Scientist: How does a nanobody grip a largely helical surface where greasy side chains lie among charged ones? Our target is a NIPSNAP family protein from Actinomycetes.

The target sequence is MLTELRTYRCAPGRREEWLTLFHEVVLPFMASRGMVVVASYIDETDPDVHVWLRRFDDEAHRAKVHEAVYQDPTWKNEIVPRTKGLVVRERIEVRRLVPTSGSPLR

The starting nanobody is EVQLVESGGGLVQAGGSLRLFCAASGFTSNTLYTAWLRQAPGKRREWVALIASSGFITYADSVKDRFTISRDNAKNTVSLQMNSLKPEDTAIYFCARQDRSLNMLWGQGTQVTVSS

A model of the two together, with the target as the first chain:
């Protein structure tokens, strides 16, 4: 199991618009290509922060589904343009995680 | 409690058409998307078509331009019109739904057999 904890910072005032696009388009598209999103949260006090998790079986699986999503023409030509101005890409933080043996979420 | 029930499967000759239906029984609020997947003998289950609650639609390349997914909100059904069927479309077709809590709900599947 490999989990990515992804912290996104939205442009000021744009988090609700980003979350709508994320849940209504990005997440379903990722699912249709085998990429599993397992959680989505907002920061309780910082109005610009969206935190979400995706899970892979291992690094080989991650590489395969990453290609299936990000090299797809729908992603490149239809979805990515709609994200412009919503998320500050330079401030995306990714932490790669593995579960502890007793973790209730794997 | 919500259940998904697929119908419309059967035997058809190559070049023919079928229409599959996915009906939800019970309460169905908070749906993110409904999708069709299929599993052919000896193969892994694959995504076929998806319709999000927003109206966003996507298809697998292998069925693009031949299959059409649509939704009837009044009847709480999602359908898959399958045209120009080929023997390689033979599979068990499953309806699946994910809600806003990220829970997955699956139907039991319906068999589609395309003879040459």

Colleague: It has to cover the nonpolar patches without stranding polar groups. All structures and outcomes here are computed, with no experiment behind them. Numbering is sequential along each chain, not by an antibody scheme.

Scientist: The binder's Tyr33, in CDR1, rests on target Leu27, Pro28 and Ala31. Is predicted binding diminished in the Tyr33Leu candidate?

Colleague: Yes, diminished. No reliable pose emerges. Leucine may cover that patch less well than a flat ring.

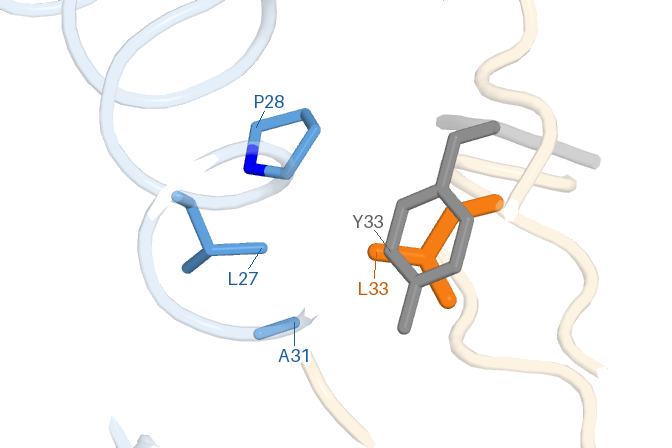
Tyr33Leu beside target Leu27, Pro28 and Ala31, with the old side chain gray, the new one orange and target residues blue. These views use one predicted model apiece and draw its polar contacts as dashes; some don't hold up in repeat predictions, and the text doesn't count them.

Scientist: Tyr33Phe/Gln98Met changes that tyrosine and a CDR3 glutamine that grazes target Leu27. Should it keep, gain or lose binding?

Colleague: It is predicted to gain, and becomes the running best. Phe33 lies on Pro28 and Ala31, while Met98 still only brushes Leu27. Shedding polar groups may suit this nonpolar patch, but neither swap can be credited alone.

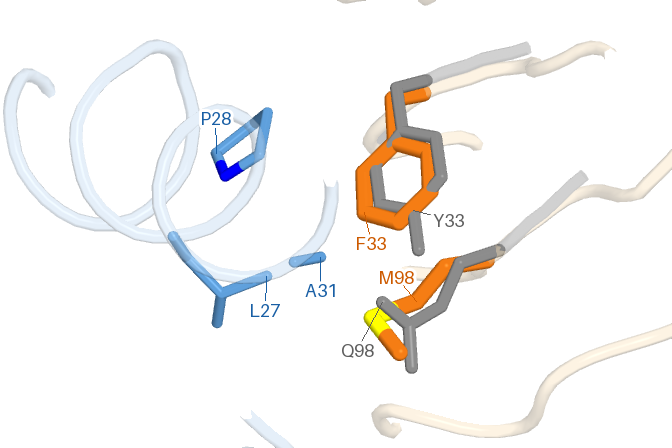
Tyr33Phe/Gln98Met with target Leu27, Pro28 and Ala31.

Scientist: The binder's Leu50, in CDR2, sits against target Pro28 and Ser32. Does Leu50Thr improve recognition?

Colleague: No, predicted recognition worsens sharply, with no dependable pose. Threonine is shorter and more polar, and probably cannot fill leucine's space.

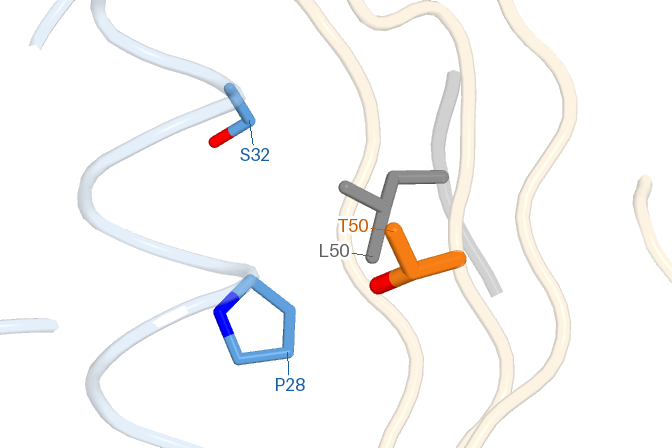
Leu50Thr with target Pro28 and Ser32.

Scientist: In CDR1, Leu32 touches target His23 and Leu27; in CDR2, Phe56 touches target Val25 and Phe29. Is binding diminished with Leu32Phe/Phe56Ile?

Colleague: Yes, greatly, in the prediction, and the pose becomes uncertain. Losing the ring beside Phe29 could be costly, though either swap may be responsible.

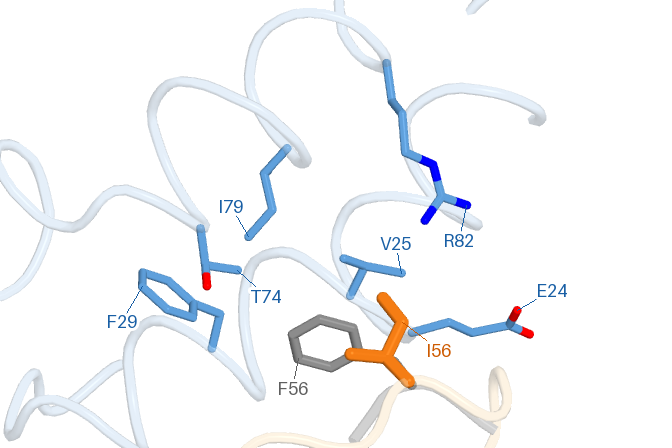
Phe56Ile, laid onto the earlier design's pose, near target Val25, Phe29 and Thr74.

Scientist: The binder's Ser53, in CDR2, has no steady target contact. What is expected of Ser53Asn?

Colleague: A likely gain in binding, so it joins Phe33 and Met98 in the running best. Asn53 makes no steady contact either, leaving the gain unexplained by the contacts.

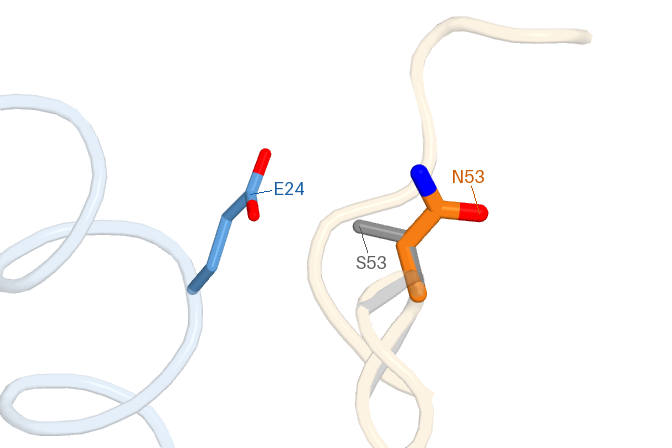
Ser53Asn with target Glu24.

Scientist: In that design, the binder's Leu32 leans on target His23. Does Leu32Val improve recognition?

Colleague: No, predicted recognition worsens. Val32 only skims His23, Leu27 and Pro28, and seems too short to settle against them.

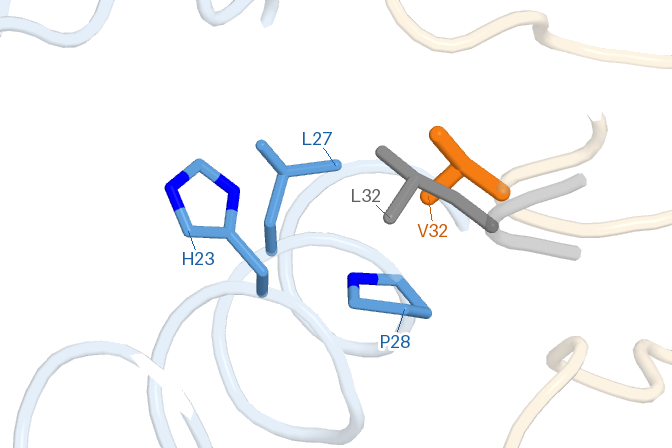
Leu32Val with target His23, Leu27 and Pro28.

Scientist: The binder's Ala52, in CDR2, nestles against target Pro28. Does Ala52Asp diminish binding?

Colleague: Yes, by the prediction. The nanobody adopts a different pose, with Asp52 forming a salt bridge to target Arg33. A carboxylate probably sits poorly against proline, and the new charge pair does not appear to repay the move.

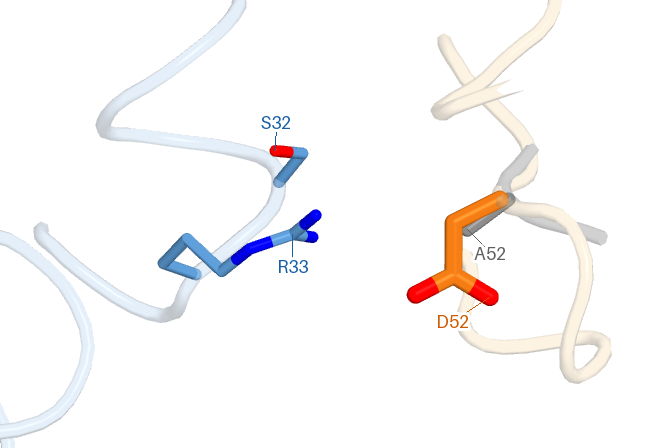
Ala52Asp with target Ser32 and Arg33, the old binder laid onto the new pose.

Scientist: Back at Leu32 and its contact with target His23, would Leu32Trp keep, gain or lose binding?

Colleague: It is expected to keep it at about the same level, so the running best retains leucine. Trp32 also rests on His23, suggesting room for bulk but no reward for it.

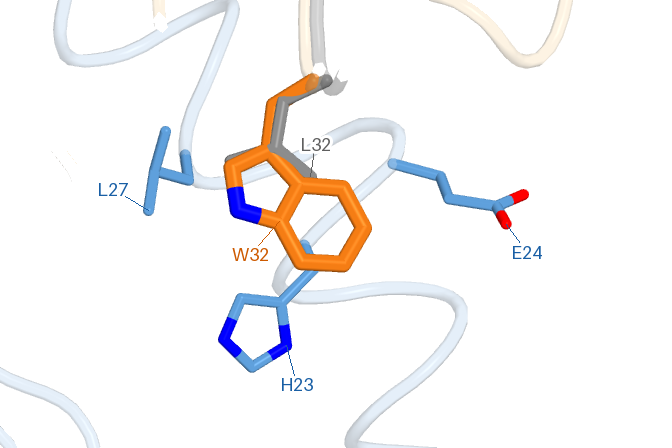
Leu32Trp with target His23, Glu24 and Leu27.

Scientist: Does Leu32Gly, at the same spot against His23, improve recognition?

Colleague: No, predicted recognition is far worse, and no pose is convincing. Glycine removes the contacting side chain and may loosen the loop. With valine and tryptophan, it suggests this position needs enough reach.

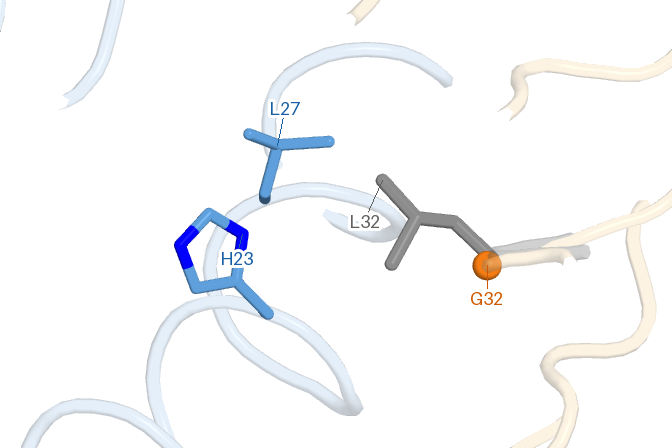
Leu32Gly with target His23 and Leu27.

Scientist: Leu50 meets target Pro28 and Ser32, while Ser54, also in CDR2, lies against target Glu24 and hydrogen-bonds to its backbone. Is binding diminished with Leu50Val/Ser54Thr?

Colleague: Yes, the predicted loss is large, with no settled pose. Valine shortens position 50 as threonine did, which makes it a suspect, but Thr54 could contribute.

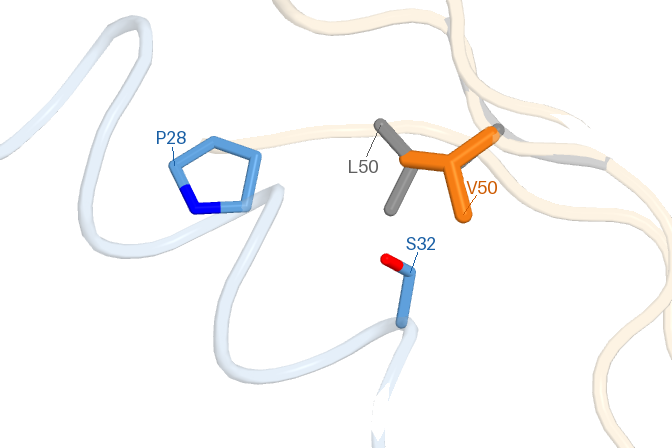
Leu50Val, laid onto the earlier design's pose, with target Pro28 and Ser32.

Scientist: The binder's Phe33 covers target Pro28 and Ala31, and Leu50 covers Pro28 and Ser32. How should Phe33Trp/Leu50Thr fare?

Colleague: It is likely to lose much of its binding, and has no trustworthy pose. Leu50Thr was already very damaging alone, so we learn only that tryptophan does not rescue it.

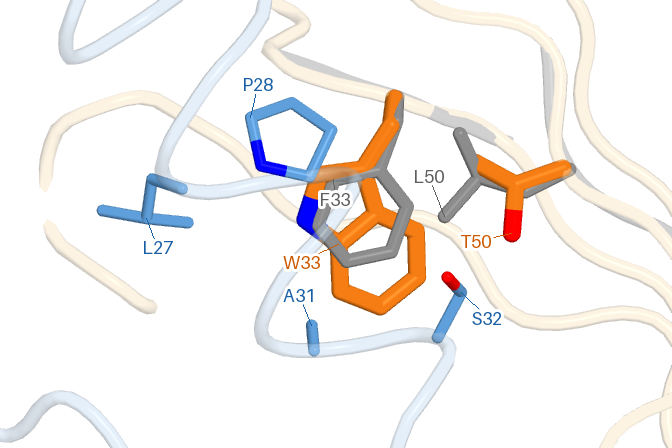
Phe33Trp/Leu50Thr, laid onto the earlier design's pose, with target Leu27, Pro28, Ala31 and Ser32.

Scientist: Leu32 touches target His23, and Leu102 in CDR3 lies along target Val37, Val38 and Ala39. Does Leu32Tyr/Leu102Arg improve recognition?

Colleague: No, predicted recognition falls steeply, leaving the pose unresolved. Since position 32 accepts tryptophan, I suspect the charge placed on that nonpolar stretch, although the swaps are not separated.

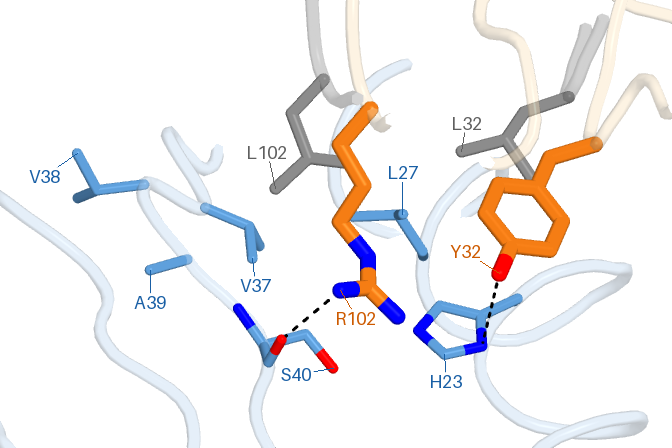
Leu32Tyr/Leu102Arg with target His23, Leu27, Val37, Val38 and Ala39.

Scientist: The binder's Phe56 now contacts target Val25, Phe29 and Thr74. Does Phe56Pro diminish binding?

Colleague: Yes, severely, according to the prediction, which finds no reliable placement. Proline removes the aromatic surface and constrains the backbone, and either could matter.

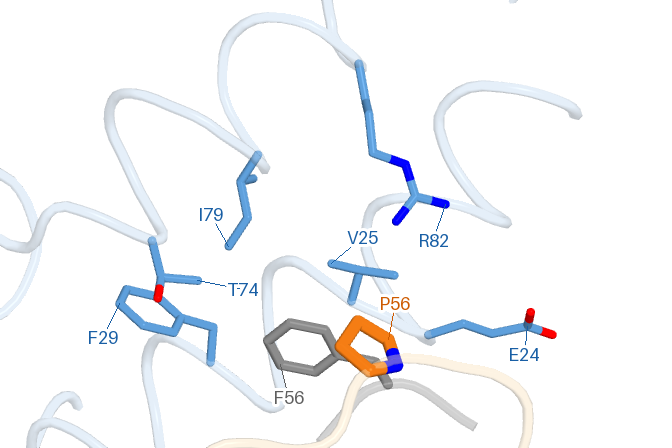
Phe56Pro, laid onto the earlier design's pose, with target Val25, Phe29 and Thr74.

Scientist: Thr58, in the binder's CDR2, hydrogen-bonds to target Arg33. Would Thr58Asp keep, gain or lose binding?

Colleague: It is predicted to lose heavily, with no credible pose. Aspartate might seem a natural partner for arginine, but target Phe29 is also close, and burying a charge there may cost more than the pairing returns.

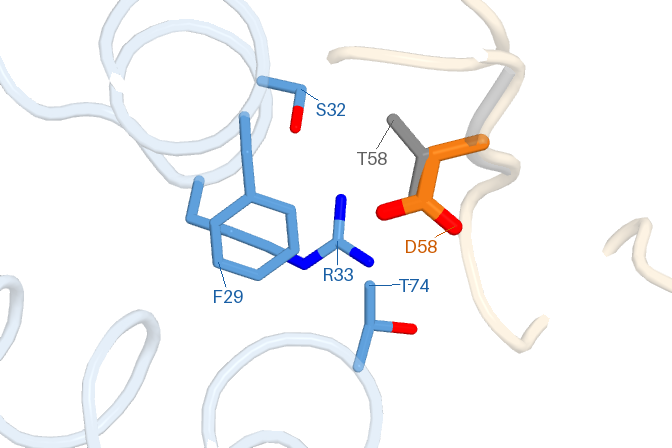
Thr58Asp, laid onto the earlier design's pose, with target Phe29, Ser32 and Arg33.

Scientist: Does Leu50Phe, where leucine meets target Pro28 and Ser32, improve recognition?

Colleague: No, predicted recognition is much worse, and the pose is again in doubt. Both smaller and larger replacements fare badly, which suggests a space closely fitted to leucine.

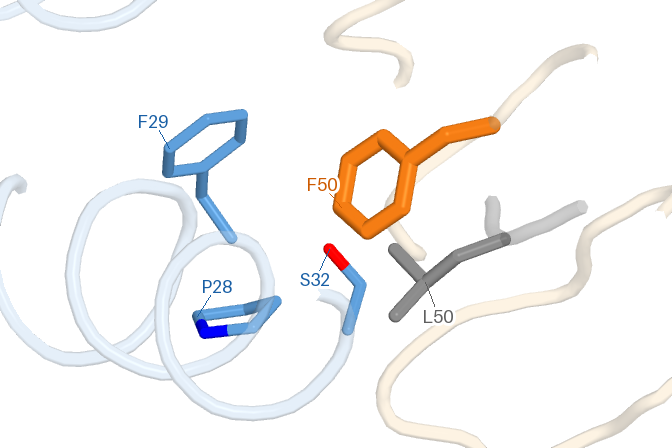
Leu50Phe with target Pro28, Phe29 and Ser32.

Scientist: The binder's Ser54 touches target Glu24 and hydrogen-bonds to its backbone. Is binding diminished with Ser54Arg?

Colleague: No, it is predicted to be enhanced, making this the running best. Arg54 lies against Glu24 and hydrogen-bonds to it through the binder's backbone. A longer, positive side chain may suit that acidic neighbor, though no salt bridge appears.

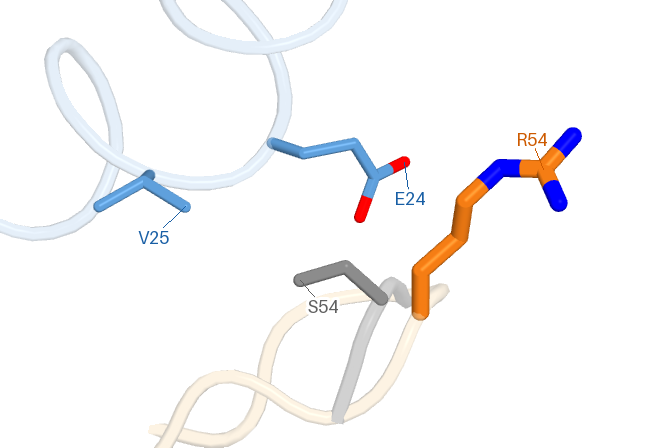
Ser54Arg with target Glu24 and Val25.

Scientist: Which design is best overall?

Colleague: The one carrying Tyr33Phe/Ser53Asn/Ser54Arg/Gln98Met. It is predicted to bind far better than the start, with a confidently modelled interface.

Its sequence is EVQLVESGGGLVQAGGSLRLFCAASGFTSNTLFTAWLRQAPGKRREWVALIANRGFITYADSVKDRFTISRDNAKNTVSLQMNSLKPEDTAIYFCARMDRSLNMLWGQGTQVTVSS

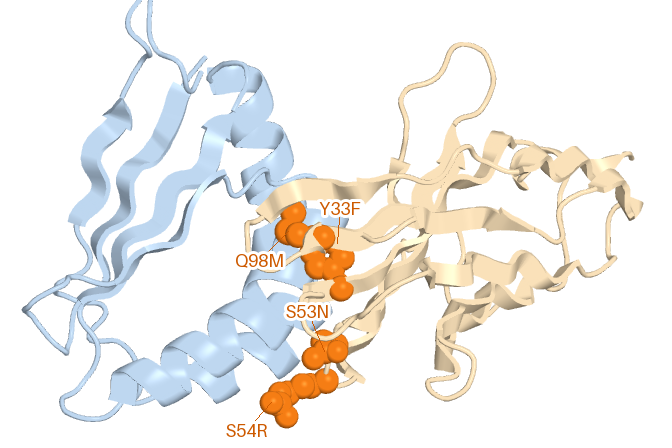
The whole final complex, with the target pale blue, the binder pale orange and side chains that differ from the start as orange spheres.

Scientist: So what does this target want from a binder?

Colleague: The predictions favor closely fitted nonpolar cover around target Pro28: an aromatic ring at binder position 33, leucine at 50 and a small alanine at 52. Around that, they favor Phe56 against target Val25, Phe29 and Thr74, and leucine or tryptophan at 32 to reach His23. Leu102 covers target Val37 through Ala39, though it never changes alone.

Polar contacts complete the modelled interface. Binder Arg54 meets Glu24, Thr58 and the backbone of Tyr59 hydrogen-bond to Arg33, and framework Trp47 bonds to the backbone of Ala31. Asn53 is favored for unclear reasons, and Met98 only in company with Phe33. Binder Asp61 remains near the like charge of target Asp72, with no swap to show whether that matters.

The predictions argue against shrinking position 32, resizing 50, putting proline at 56, or placing aspartate at 52 or 58, even with Arg33 nearby.